Changing a minibinder for a bacterial proteasome alpha subunit

The target is a bacterial proteasome alpha subunit, a building block of the outer rings of the protein-degrading barrel.

Target sequence: MMLDEPYRWAEAVANRREYIEDQLRGGSPVVGLGYRDGALLLTLGQGQQKIFEVYDRIGMAALGHPADIEKLRQSAVDLASVIGFNYSEQDVNLQQIVHFGLGPAVKTAFDEVFRSPFIVRVLMLELDVSEEGAVFYTVDYDGTFHKHEGRGVLGDIPEADGLMRSRLPDNTGRLSLRNALKAALEAWAVGRFVGTLDEIPRETSELERVADEADLQAILKDALESATVEAVVLDRSDTDKRRFRVLGNRDIQPVTRPYR

The starting design, a 92-residue minibinder: RLDYMEYYIENGGEMSIDEYYRLRRELLRELRAESNEKSAESSGERAERLREIYFAAIQAVLEFSRLAFSGASKEDLEAVYNKILSLLDEAN

The site centers on a target helix that is polar at one end (E70, R73, Q74, D78) and more hydrophobic further along (V77, V82, F85). Around it lie the target's E53, Y55, E89 and R242. The binder faces this surface with its second and third helices.

All structures and binding effects here are model predictions, and experiments might show something different. Each mutant is made from the current lead, the best design so far, and compared with it.

1. Claim: the R22H mutant is a better binder than the starting design. Agree or disagree? Result: Agree, it is predicted to bind far better. R22, on the binder's second helix, lies against the target's R242, putting positive charges close together. Histidine keeps the contact while being mostly neutral, and the binder's E19 gains a salt bridge to R242. Relief from charge repulsion probably explains the gain. This mutant becomes the current lead.

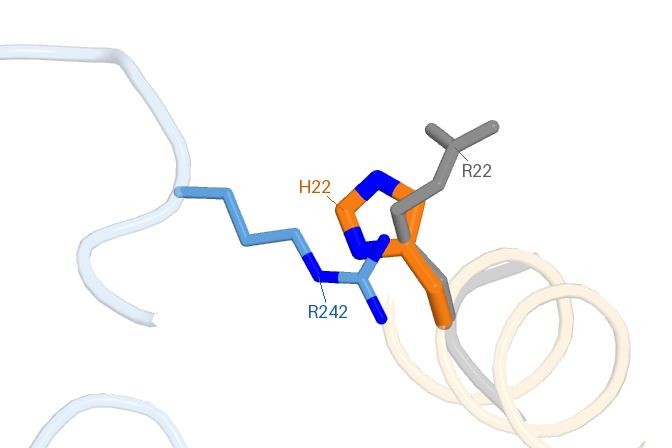
R22H beside target R242, with the old side chain in gray, the new one in orange and target residues in blue, as in all the close-ups. The close-ups each come from a single predicted structure, whose polar contacts are dashed; the text goes by what most predictions agree on, which may be fewer bonds.

2. I only have budget for changes that improve binding. Does R66K qualify? Result: It doesn't; predicted binding is flat. R66, on the binder's third helix, forms a salt bridge with the target's D78, whereas lysine only grazes that residue. Keeping a positive charge nearby may matter more than the exact pairing. The current lead keeps R66.

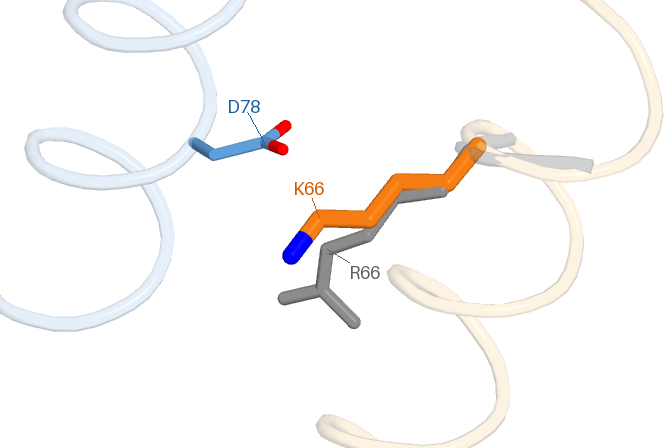
R66K and target D78.

3. Might the L31E mutant be expected to bind the target more poorly? Result: Yes, much poorer binding is expected. L31, on the second helix, makes only light contact with the target's F85. With glutamate there, the model cannot place the binder reliably. A charge may be unwelcome beside that aromatic ring, or leucine may help hold the binder's own helices in position.

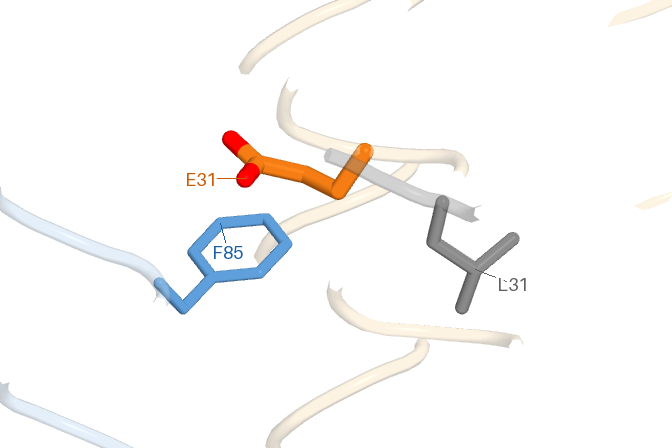
L31E overlaid on the earlier design's pose, with target F85.

4. Does L28W make this design a better binder? Result: No, it is predicted to be a worse one. L28, on the second helix, just brushes the target's S81 and F85. Tryptophan presses against both and reaches V82, and the binder's L62 settles against target D78, but the salt bridge from R66 to D78 disappears. The large ring may win its contacts by disturbing its neighbors.

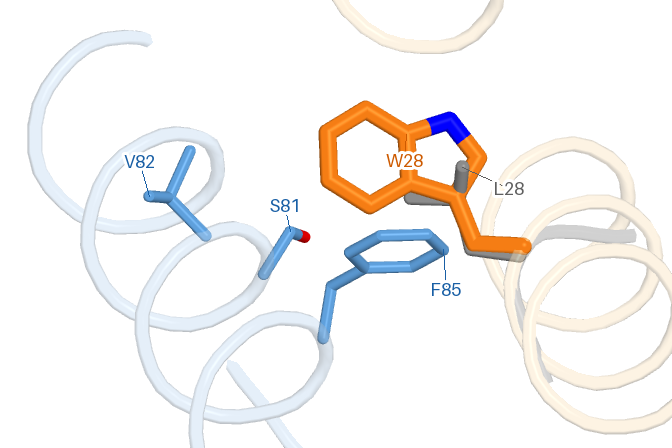
L28W with target S81, V82 and F85.

5. Would the L28G mutant bind more weakly than the current lead, or more strongly? Result: Much more weakly, the prediction says. Glycine removes the side chain that brushed the target's S81 and F85, and no dependable binding arrangement emerges. It also tends to destabilize helices. Taken with the tryptophan result, this suggests that position 28 suits a medium-sized, helix-friendly residue, so leucine stays.

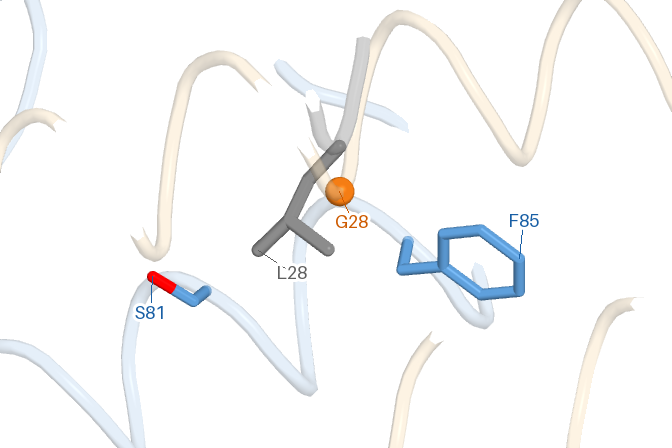
L28G overlaid on the earlier design's pose, with target S81 and F85.

6. What happens to affinity when L62F is introduced? Result: Predicted affinity falls sharply. In the current lead, L62 on the third helix lightly touches the target's D78 and V82. Phenylalanine rests against S81 and V82 instead. The binder's Y21 shifts from target R73 to Q74, and its R24 gains a hydrogen bond to S81, while R66 loses its salt bridge to D78. The extra bulk seems to push the interface into a less favorable fit.

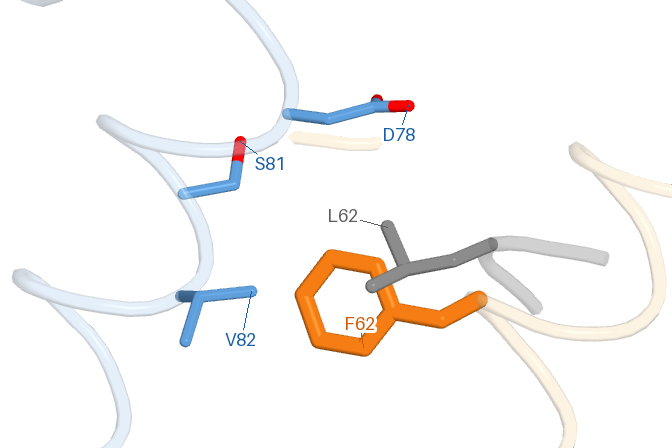
L62F with target D78, S81 and V82.

7. Claim: the L31M mutant is a better binder than the current lead. Agree or disagree? Result: Disagree; it is predicted to bind far worse. Methionine skims the target's F85 just as leucine does, but distant contacts move. The binder's D18, R24 and R25 gain contacts with target F244, S81 and D56, respectively, while D18 loses its salt bridge to R73 and binder F69 leaves Q74. Since uncharged methionine suffers as glutamate does, leucine's shape may be what matters, perhaps in supporting the binder's fold.

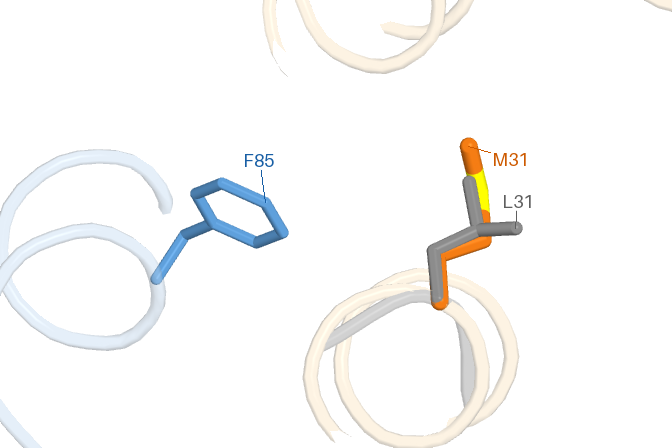
L31M and target F85.

8. On a budget reserved for better binders, does F69Y qualify? Result: It doesn't; predicted binding drops steeply. F69, on the third helix, rests against the target's Q74. Tyrosine adds only a hydroxyl group, yet the binder's placement becomes uncertain. The spot may favor a wholly nonpolar ring, though there are no reliable new contacts to confirm that.

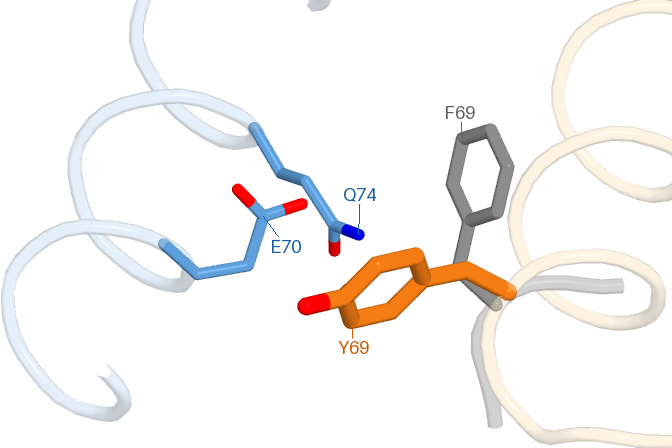
F69Y with target E70 and Q74.

9. Might the Y54F mutant be expected to bind more poorly? Result: Yes, a large loss is expected. On the third helix, tyrosine and phenylalanine alike make only glancing contact with the target's F85. Elsewhere, the binder's D18 and E19 lose their salt bridges to target R73 and R242, and its F69 comes away from Q74. The local contacts do not explain why removing a hydroxyl has such distant effects.

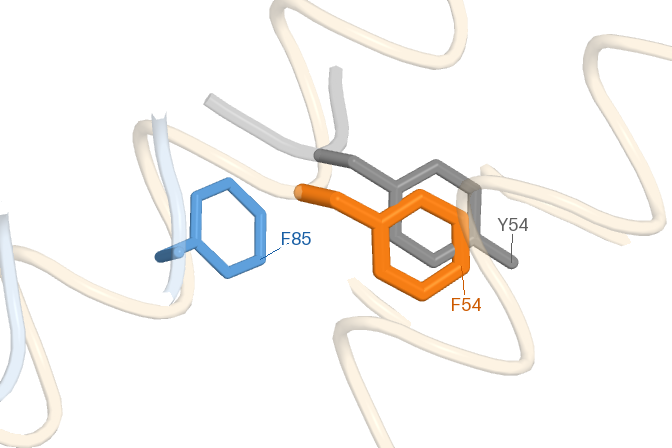
Y54F and target F85.

10. Does Y21P make this design a better binder? Result: No, a far worse one in the prediction. Y21, on the second helix, lays its ring against the target's R73 and V77. With proline, the model finds no convincing way to seat the binder. Proline removes the ring and cannot donate the backbone hydrogen bond a helix needs, so both fit and fold may suffer.

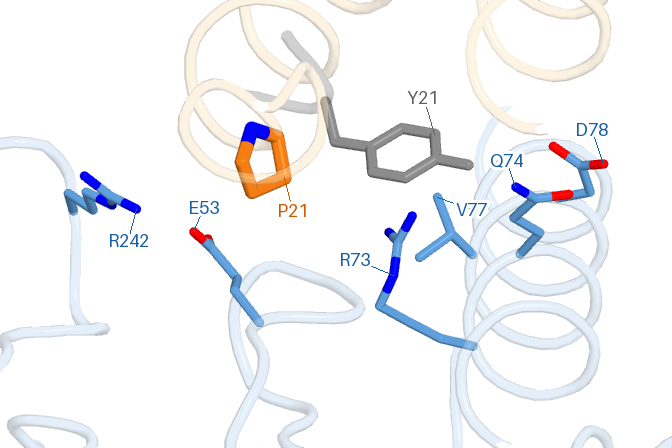
Y21P with target E53, R73, Q74, V77, D78 and R242.

11. Would the R29A mutant bind more weakly than the current lead, or more strongly? Result: Much more weakly, according to the model. R29, on the second helix, forms a salt bridge with the target's E89, which alanine hardly reaches. The binder's D18 also loses its bridge to target R73, although R24 gains a hydrogen bond to S81 and R25 a contact with D56. Arginine's pairing with E89 probably helps anchor the helix.

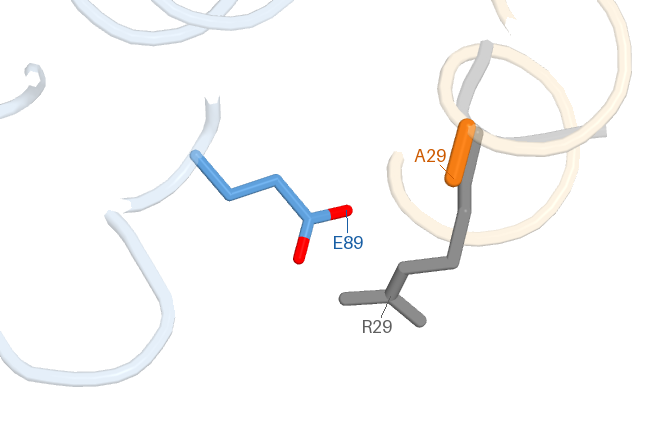
R29A and target E89.

12. What happens to affinity when R66E is introduced? Result: Computed affinity falls a long way. The change puts a negative charge where arginine paired with the target's negative D78. Glutamate makes no lasting contact with the target, and the salt bridge from binder E19 to target R242 goes too. Because lysine is tolerated here, the sign of the charge is the likely problem.

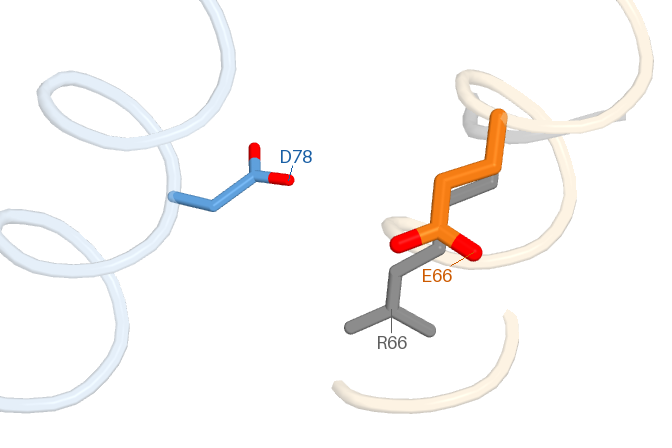
R66E and target D78.

13. Claim: the R29K mutant is a better binder than the current lead. Agree or disagree? Result: Disagree; it is predicted to bind worse. Lysine keeps the salt bridge to the target's E89 and also lies snugly against it, so the contacts alone do not account for the drop. The loss is smaller than with alanine, suggesting that charge does part of the job and arginine's longer reach or broader tip adds something more.

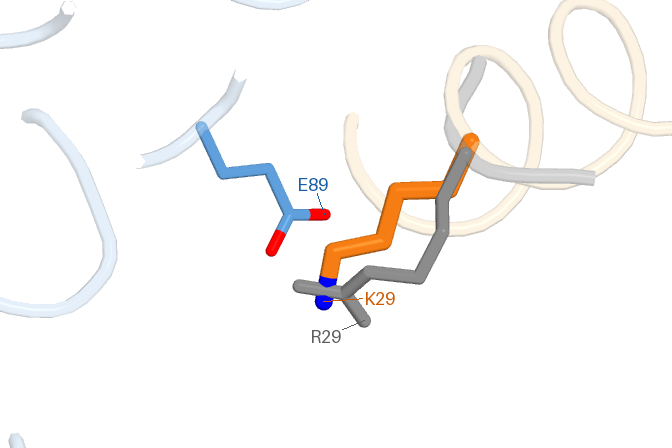
R29K and target E89.

14. If I can only pay for changes that improve binding, does F69N qualify? Result: It doesn't; predicted binding goes far down. Asparagine replaces the ring lying on the target's Q74 with a small polar group, and the modelled complex becomes unreliable. Tyrosine and asparagine differ greatly in size but both add polarity, which supports the idea that this position favors a nonpolar face.

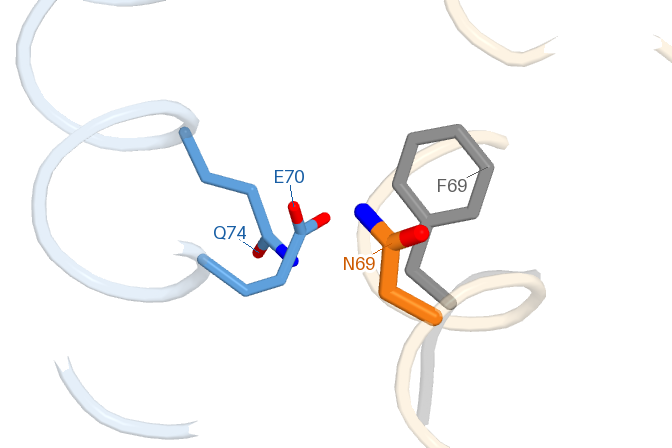
F69N with target E70 and Q74.

15. Might the Y21W mutant be expected to bind more poorly? Result: Yes, far poorer binding is expected. Tryptophan is still aromatic, but tyrosine's contacts with the target's R73 and V77 give way to a complex the model cannot settle on. The larger ring system may not fit. Along with the proline result, this points to a need for tyrosine's particular size and shape.

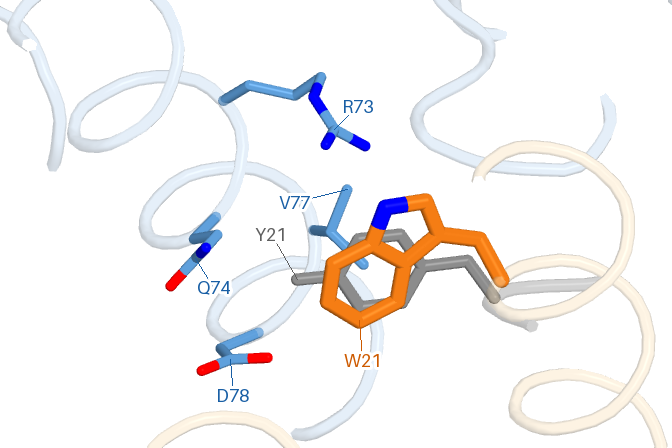
Y21W with target R73, Q74, V77 and D78.

16. Does F55Q make this design a better binder? Result: Yes, it is predicted to. In the current lead, F55 on the third helix only just meets the target's N86, while glutamine forms a hydrogen bond with it. An amide probably suits this polar neighbor better than an underused hydrophobic ring does. The mutant, carrying R22H/F55Q, becomes the current lead.

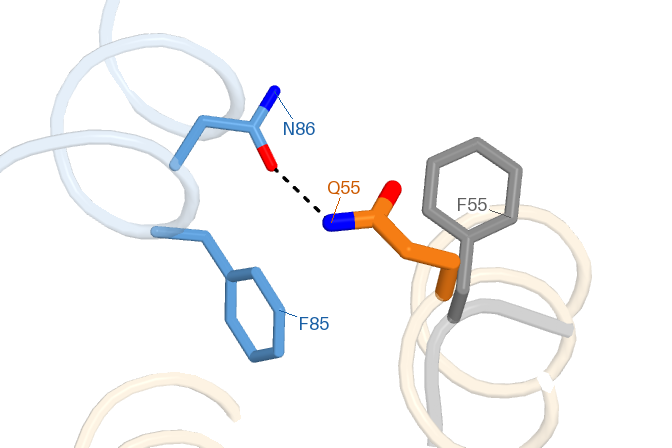
F55Q with target F85 and N86.

17. Would the I58F mutant bind more weakly than the current lead, or more strongly? Result: More strongly, the prediction says. I58, on the third helix, sits against the target's F85. Phenylalanine keeps that contact and extends it to S81 and V82. From this position, a ring appears able to cover the largely hydrophobic patch without crowding its neighbors. The change is kept.

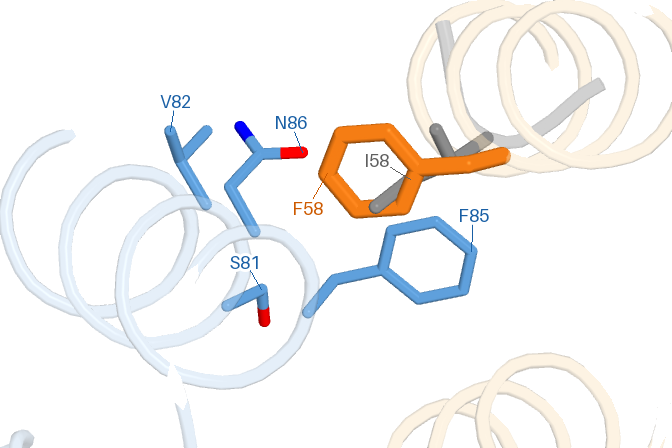
I58F with target S81, V82, F85 and N86.

The best design overall is R22H/F55Q/I58F. It is predicted to bind far better than the starting design, and the model is confident about its interface.

Final sequence: RLDYMEYYIENGGEMSIDEYYHLRRELLRELRAESNEKSAESSGERAERLREIYQAAFQAVLEFSRLAFSGASKEDLEAVYNKILSLLDEAN

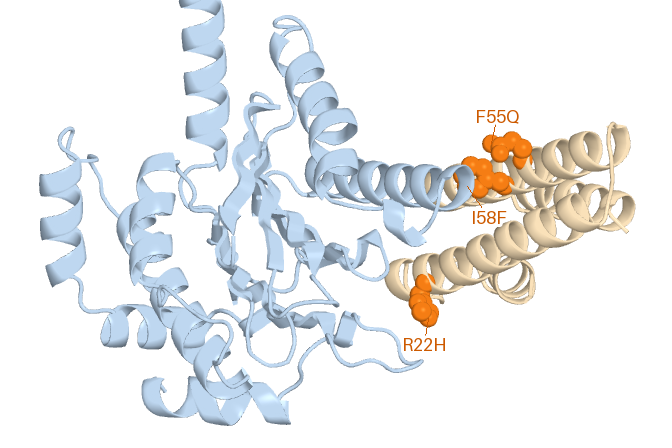
The final complex, with the target in pale blue, the binder in pale orange and side chains that differ from the start as orange spheres.

So what does this target want from a binder? The predictions favor a second helix that matches the target's charges. In the final model, binder D18 pairs with target R73, R24 with D78, R25 with E53 and R29 with E89, where arginine does better than lysine. Binder R32 hydrogen bonds to the target backbone at G84, F85 and Y87. Of these positions, only 29 is probed directly. Beside target R242, the model prefers histidine at binder position 22, which ends up hydrogen bonded to it.

The predictions also favor well-fitted rings: binder Y21 on target R73 and V77, F58 across S81, V82 and F85, and F69 on Q74. Glutamine is preferred at binder position 55 and a positive charge at 66, although their bonds to target N86 and D78 are not among the final model's main contacts.

The changes to avoid, by these predictions, are extra bulk at binder positions 21, 28 and 62, added polarity at 69, a negative charge at 66, and proline at 21 or glycine at 28. The binder's L31 and Y54 are best left alone, since even conservative changes there bring large predicted losses despite how lightly they touch the target.